Swapping side chains on a minibinder for a Rathayibacter sigma factor domain protein

The target is an RNA polymerase sigma factor 70 region 4 type 2 domain-containing protein from Rathayibacter.

Target sequence: MTPRRVTTIRGATVNAYEGPVAAVGRTQAQQQRELLVGRVLASRGSGLYAYAYRLTLSEGAAGAALQNAVVTLRSGSPKVVDEASALEFARTEIGRAGLERSEPALEIGAAPRLREEDLLRSGFHRRLHALPTLQRQCWLLRHTGRHDMEEIAAILSIPEDAVRSSLAAAASALVEGELAEAEGAE

Starting binder sequence: MSERRRRLYLRLRRVLLILYAPIRKADRDSGFDDDDDDDDDEFDADLMEMLEELMPVVDRKLA

A model of the two together, with the target as the first chain:
């Protein structure tokens, strides 16, 4: 075990592991990053959670995606230098983490006497999250994430034609499922 | 045909309203949306856009 060597100069603690300049520079960078993260969360935290919720439709998954983005933001990306770039980074990371989930998280208990609203929501949730991955991701980005076709294509790294066909397929599957349920054919 | 279409439209609208209710609350509680906290036009526009994409599909399936 290598103990940390701590030297106090003018009341400041210096980490001698990496030399004074490198250690001081990293400590200052860490402090600036923490202040930046704090400002972003104070001013934009609810908006980031709303975005995470839009992409997951689950309070638990949204919280997990937001927490992951905060952890990643604190670890220090050289692309993050101000609030605007921090916000963009956090939204991108939330999108990555939130869109990777393939199974719905029900936000309502498993009580067998769910209200009609709960049953409608859980049915639609199930069908949405049972879509093939690309169809589900395009649907969420388009209709809950408020992205246009060009943005979705860039986010998913696919052609716009693939976005359009995925959205069309998702719409067809979701409508067929609701029609079957509405008419009792399921 | 218009009766089946109307019933399915109303069902889809209700399902989407239920789905979007928590999104609407999260958007209103954030400082990210805009400066007008009494304005829900963005939520209504999202709902209408989604219905506009779904209803042509409904029409084809009911034809």
């Amino acid at each position: 075990m290598t103990p940390r060597r701590v030297t106090t100069i003018r009341g400041a603690t210096v980490n001698a592991y990496e030399g004074p300049v490198a250690a001081v520079g990293r400590t200052q960078a860490q402090q600036q990053r923490e202040l930046l993260v704090g400002r972003v969360l104070a001013s934009r935290g609810s908006g980031l959670y709303a975005y995470a919720y839009r992409l997951t439709l689950s309070e638990g998954a949204a919280g997990a995606a937001l927490q992951n983005a905060v952890v990643t933001l604190r670890s220090g990306s050289p692309k993050v230098v101000d609030e605007a770039s921090a916000l963009e980074f956090a939204r991108t990371e939330i999108g990555r983490a939130g869109l990777e989930r393939s199974e719905p998280a029900l936000e309502i208990g498993a009580a067998p006497r769910l209200r009609e609203e709960d049953l409608l929501r859980s049915g639609f949730h199930r069908r949405l999250h049972a879509l093939p991955t690309l169809q589900r991701q395009c649907w969420l980005l388009r209709h809950t994430g408020r992205h246009d076709m060009e943005e979705i294509a860039a986010i998913l790294s696919i052609p716009e034609d693939a976005v359009r066909s995925s959205l069309a397929a998702a719409a067809s599957a979701l409508v067929e499922g609701e029609l079957a349920e509405a008419e009792g054919a399921e | 045909m218009s009766e089946r279409r109307r019933r399915l439209y109303l069902r889809l609208r209700r399902v989407l309203l239920i789905l979007y209710a928590p999104i609407r609350k999260a958007d209103r509680d954030s400082g990210f949306d805009d400066d007008d906290d009494d304005d829900d036009d963005e939520f209504d526009a999202d709902l209408m856009e989604m219905l506009e994409e779904l209803m042509p599909v409904v029409d084809r399936k009911l034809a």

Every structure and change in binding described here is a computer prediction, not a measurement.

1. Is R11K/F32Y harmful or helpful to the complex with the target? Neither; it is predicted to be roughly neutral. On the binder's first helix, Lys11 keeps the arginine's salt bridges to target Glu178 and Glu181 but stops packing against Glu181 and Ala182. In the binder's loop, Tyr32 reaches target Arg44, where phenylalanine had no stable partner. The starting design remains the incumbent, the best so far and the base for the next step.

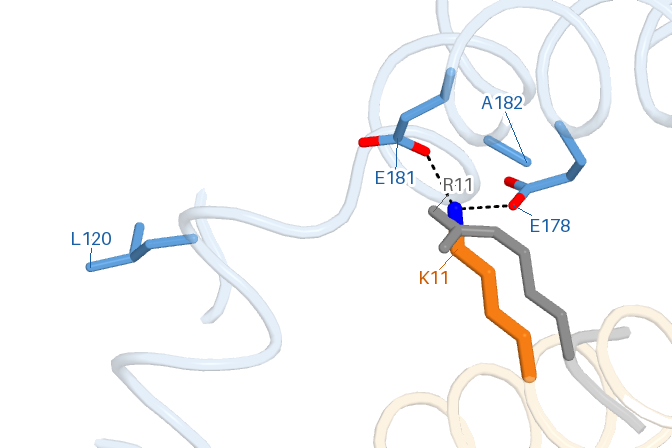
R11K beside target Glu178, Glu181 and Ala182, with the old side chain in gray, the new one in orange and target residues in blue. In every panel, a dashed line is a polar contact in that particular model; a bond that most other predictions lack is treated as absent in the text.

2. True or false: E53R/K61R would boost the binder's affinity for the target. False; predicted affinity stays level. On the binder's second helix, Glu53 hydrogen-bonds to target His143, which Arg53 only grazes. Arg61 gives up the lysine's hydrogen bond to target Ser172 but keeps the salt bridge to Glu176 and leans on Leu179. Neither hydrogen bond appears essential, and the incumbent stays.

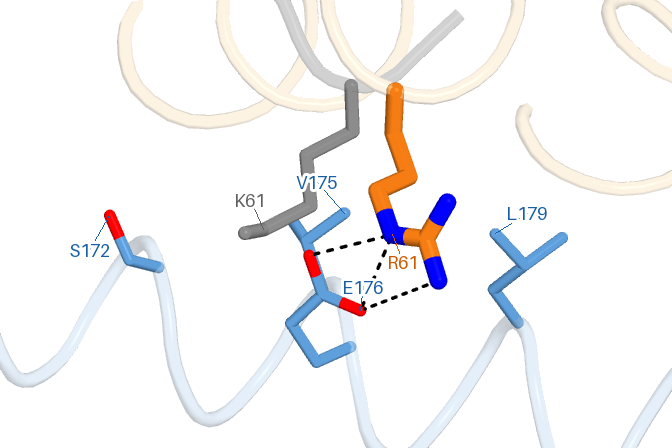
K61R near target Ser172, Glu176 and Leu179.

3. Would L19F help or hurt the interaction with the target? It helps, according to the prediction. Leu19, on the binder's first helix, rests against target Leu57 and Phe124. Phenylalanine keeps both and extends to His125 and Leu128, so the larger ring probably fills this mostly hydrophobic pocket better. Although binder Arg11 loses its salt bridge to target Glu181, the L19F design becomes the incumbent.

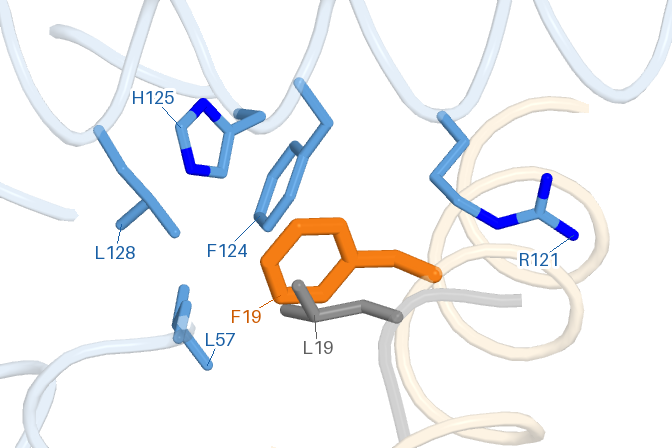
L19F among target Leu57, Phe124, His125 and Leu128.

4. What does P22L/V57L do to binding? It sharply weakens predicted binding. Binder Pro22 has no stable contact in the incumbent, and leucine there merely brushes target Tyr53. On the second helix, Leu57 keeps the valine's contacts with target Ala171 and Val175 but loses Ser172. The backbone hydrogen bond between binder Ile18 and target Arg121 also disappears. Extra bulk may disturb how the helices sit, though either swap could be responsible. Both are dropped.

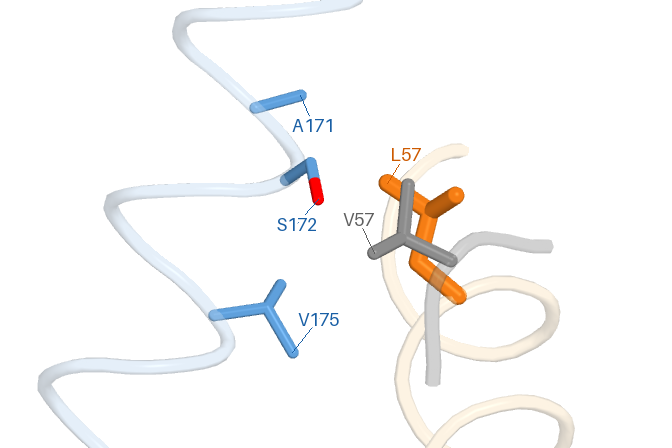
V57L against target Ala171, Ser172 and Val175.

5. Is E49M/K61R harmful or helpful to the complex? Neither, in the prediction. On the binder's second helix, Met49 trades a salt bridge with target Arg142 for packing against Arg142 and His143, while Arg61 again holds on to target Glu176. The new packing may offset the lost charge pair. The incumbent is unchanged.

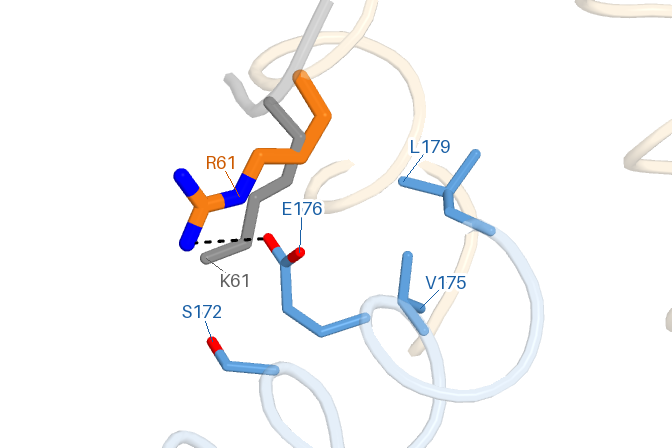
K61R with target Ser172, Val175, Glu176 and Leu179.

6. True or false: L8M/I18A would raise affinity for the target. True, computed affinity goes up. Both swaps sit on the binder's first helix. Met8 adds target Glu178 to the leucine's contact with Leu179. Ala18 stops packing on target Arg121 but retains the backbone hydrogen bond to it and the contact with Glu117. Next door, binder Phe19 now reaches target Trp139 and Thr144, and binder Tyr20 hydrogen-bonds to the backbone of target His143. The helix may be settling more snugly, though the credit cannot be split between the swaps. Both join the incumbent.

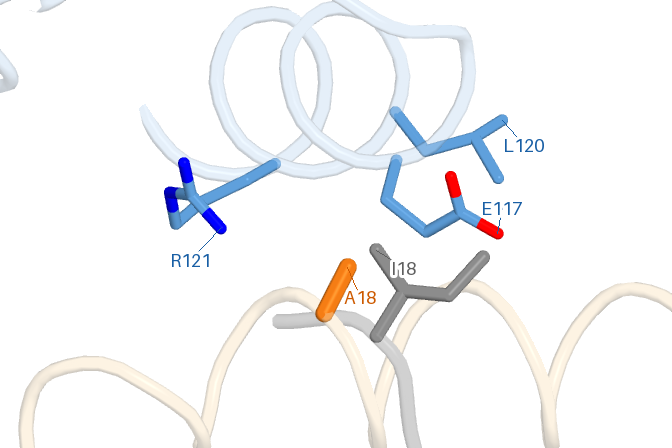
I18A beside target Glu117, Leu120 and Arg121.

7. Would P22L/M50L help or hurt the interaction? Neither, really, as modelled. Binder Pro22 now lies against target Tyr53 and Arg121, and leucine keeps only Arg121. On the second helix, Leu50 covers target Trp139 and His143 as methionine did. The incumbent stays. Tolerance of P22L here casts suspicion on V57L in step 4, although the surrounding sequence differs.

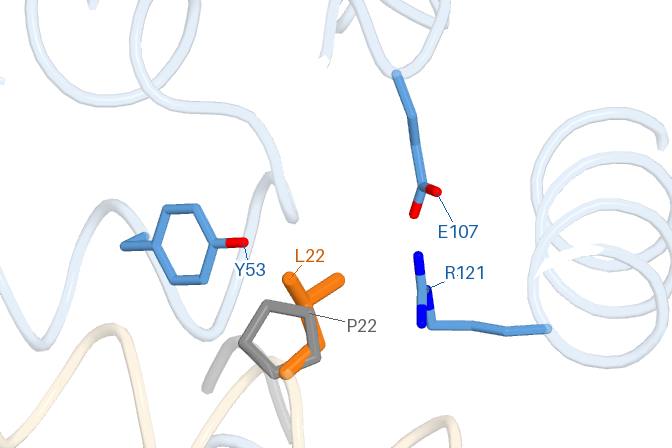
P22L near target Tyr53, Glu107 and Arg121.

8. What does A18P/E42A do to binding? It weakens modelled binding by a large margin, and the binder shifts on the target. Pro18 touches target Arg121 but loses the alanine's backbone hydrogen bond to it, along with the Glu117 contact. On the second helix, Ala42 gives up a salt bridge to target Arg146. Proline lacks an amide hydrogen and tends to bend helices, so distortion beside binder Phe19 is a plausible cause. The pair is discarded.

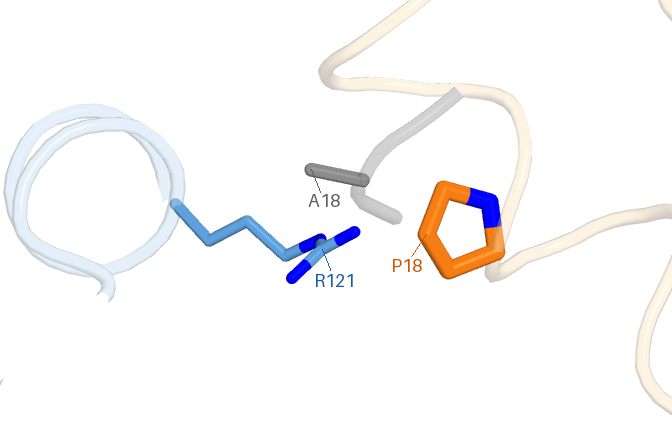
A18P beside target Arg121, with the old binder laid onto the new pose.

9. Is D46A/K61A harmful or helpful to the complex? It is predicted to be roughly neutral. On the binder's second helix, Ala46 loses the salt bridge to target Arg146. Ala61 loses the lysine's bonds to target Ser172 and Glu176 and only skims Leu179. Such polar pairs may be worth little because water competes for them. The incumbent carries on.

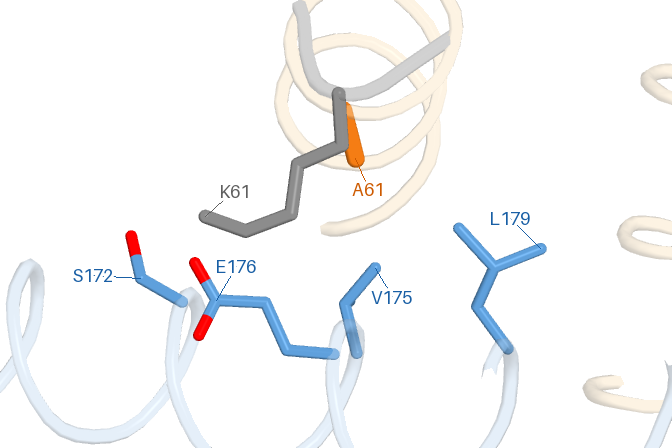
K61A near target Ser172, Glu176 and Leu179.

10. True or false: A26V would boost affinity. False; expected affinity stays level. Ala26, on the binder's first helix, is only just in reach of target Ala50 and Tyr53, whereas valine packs against both and adds Tyr49. The contacts do not explain why this closer fit brings no clear gain, and the swap is not adopted at this step.

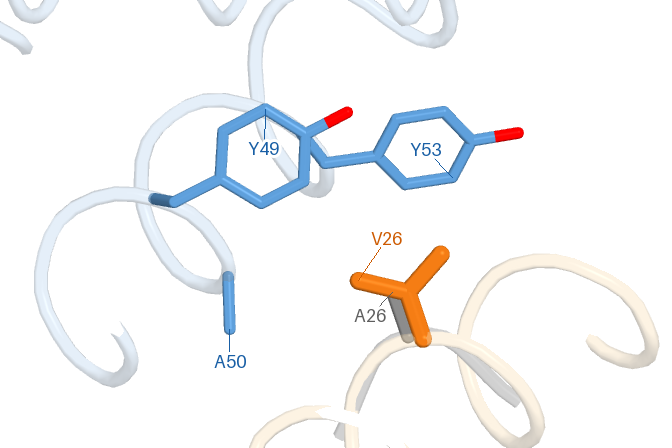
A26V against target Tyr49, Ala50 and Tyr53.

11. Would E42A alone help or hurt the interaction? Neither; the prediction hardly moves, and the incumbent stays. Binder Glu42 loses its salt bridge to target Arg146, and alanine offers nothing in its place. That bridge therefore looks dispensable, which points to A18P, alone or in combination, as the source of the damage in step 8.

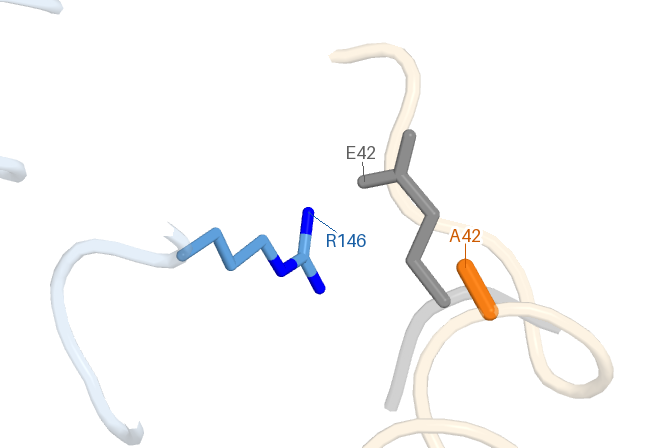
E42A beside target Arg146.

12. What does D33G do to binding? Nothing notable; computed binding holds steady. Position 33 lies in the binder's loop, where neither aspartate nor glycine makes lasting contact with the target. That probably explains why removing a charge and adding flexibility matter so little. The incumbent keeps Asp33.

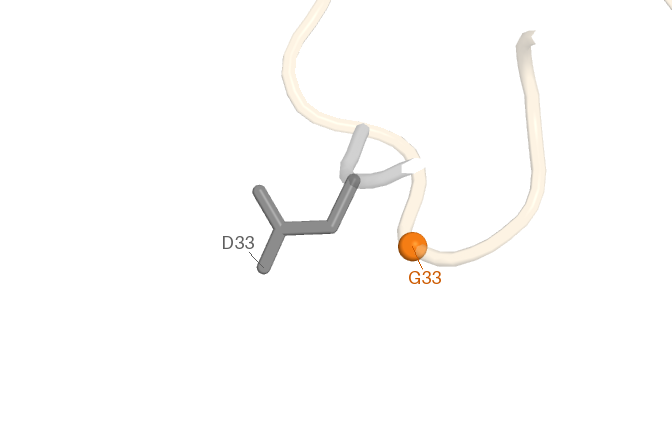
D33G, with the old binder laid onto the new pose and no target residue close enough to draw.

13. Is E42D/E49D harmful or helpful to the complex? Neither, by the prediction. Both swaps shorten an acidic side chain on the binder's second helix. Asp42 still pairs with target Arg146, but Asp49 apparently cannot span the gap to target Arg142 as glutamate did. Another salt bridge seems optional, and the incumbent stands.

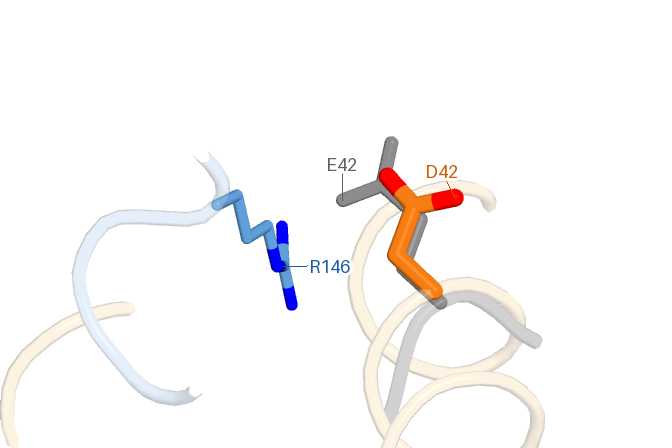
E42D next to target Arg146.

14. True or false: E49I/E53N would increase affinity. False; modelled affinity is about the same. Binder Ile49 replaces the salt bridge to target Arg142 with glancing contacts on Arg142 and His143. Binder Asn53 rests against target His143 without the glutamate's hydrogen bond. This stretch of the second helix seems to accept varied chemistry. Neither swap is kept.

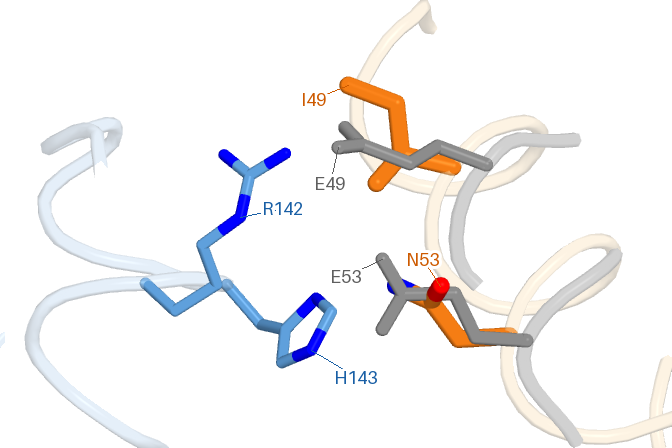
E49I and E53N beside target Arg142 and His143.

15. Would A26V/M50A help or hurt the interaction? It is predicted to help. Binder Val26 again turns the alanine's faint contacts into packing on target Tyr49, Ala50 and Tyr53. The binder's own Ala50 keeps the methionine's contact with target His143 but lets go of Trp139. Since A26V alone is neutral on the same incumbent, the gain seems to need M50A, by itself or together with the valine. A smaller side chain might ease crowding, though the contacts do not show this. Both swaps enter the incumbent.

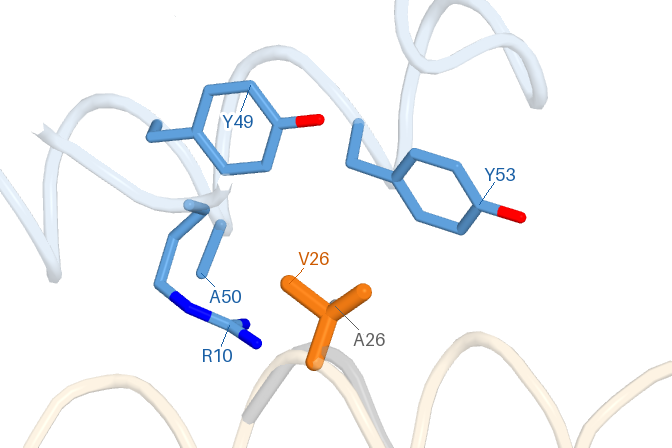
A26V among target Arg10, Tyr49, Ala50 and Tyr53.

16. What does A21E/F32E do to binding? Very little; predicted binding holds steady. On the binder's first helix, Glu21 forms salt bridges with target Arg115 and Arg121, where alanine had no regular partner. Loop position 32 has no lasting contact before or after. The cost of pulling water away from the charges may cancel their attraction. The incumbent is retained.

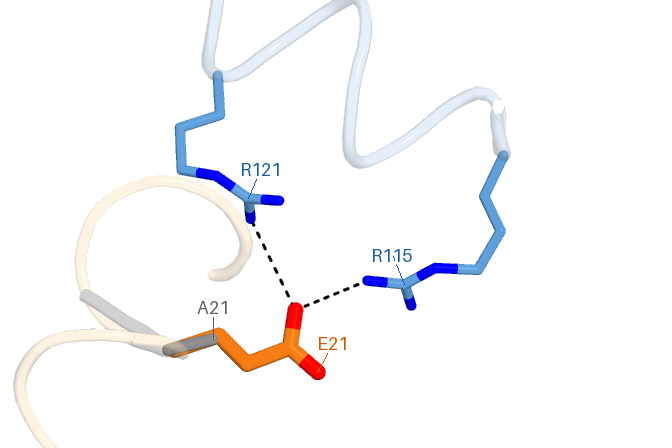
A21E with target Arg115 and Arg121.

17. Is L54D harmful or helpful to the complex? It is predicted to be very harmful. Leu54, on the binder's second helix, sits against target Ala171 and Val175. With aspartate there, the binder cannot be placed reliably on the target, so its new contacts are unknown. The likely problem is a charge facing a nonpolar patch with nothing to pair with. The incumbent keeps its leucine.

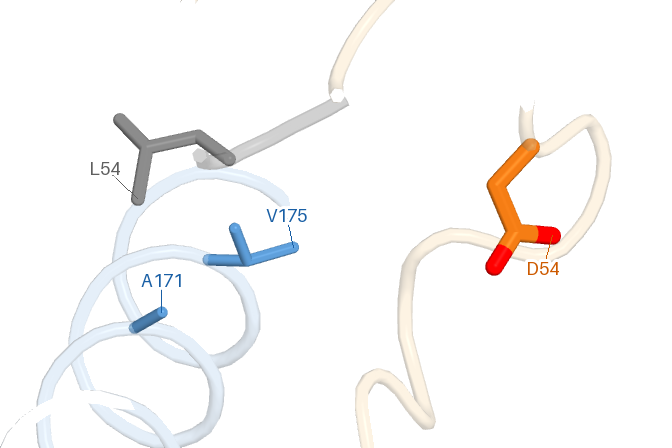
L54D near target Ala171 and Val175, with the variant laid onto the earlier design's pose.

18. True or false: S30A/E53S would boost affinity. False; it stays level in the prediction. On the binder's first helix, Ala30 meets target Ser46 as serine did, suggesting that the hydroxyl is unnecessary. Binder Ser53 only grazes target His143 and Ala171, where glutamate packed on His143. Neither swap is carried forward.

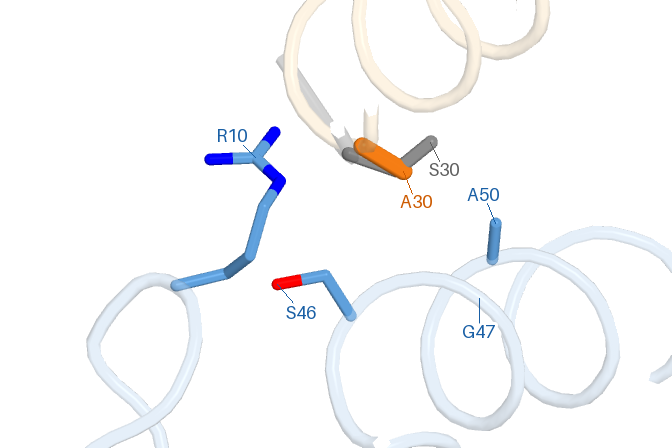
S30A near target Ser46, Gly47 and Ala50.

The best design overall is the incumbent from step 15, which carries L8M/I18A/L19F/A26V/M50A. It is predicted to bind far better than the starting design, and its interface is modelled with confidence.

Final binder sequence: MSERRRRMYLRLRRVLLAFYAPIRKVDRDSGFDDDDDDDDDEFDADLMEALEELMPVVDRKLA

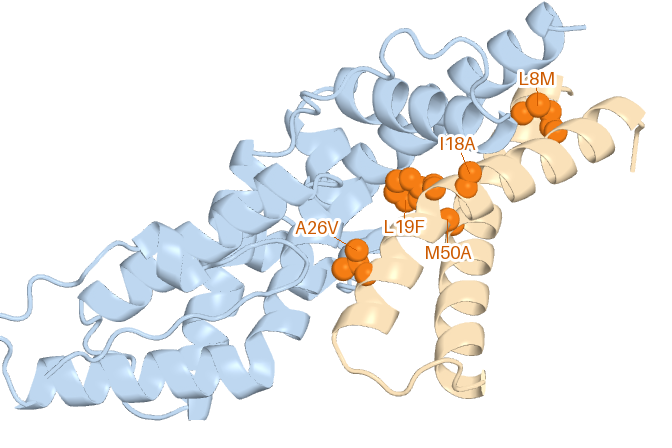
The whole final complex, with the target in pale blue, the binder in pale orange and the side chains that differ from the start as orange spheres.

So what does this target want from a binder? The predictions favor nonpolar side chains of the right size on both helices. The clearest case is phenylalanine at binder position 19, in a pocket lined by target Leu57, Phe124, His125, Leu128, Trp139 and Thr144. On the second helix, they favor keeping Leu54, and probably the compact Val57, against target Ala171 and Val175. Bigger is not always better: Met8 with a small Ala18, and Val26 with a small Ala50, each improve the binder as a pair.

The predictions are largely indifferent to the polar contacts tested. Binder positions 42, 46, 49, 53 and 61 give up salt bridges or hydrogen bonds at little cost, at least singly or in the pairs tried. New salt bridges at position 21 and swaps in the loop bring no clear gain.

What they disfavor is a charge like aspartate at binder position 54, probably proline at 18, and possibly extra bulk at 57. The backbone hydrogen bond between binder position 18 and target Arg121 also looks worth protecting, since it vanishes in the heavy predicted losses of steps 4 and 8.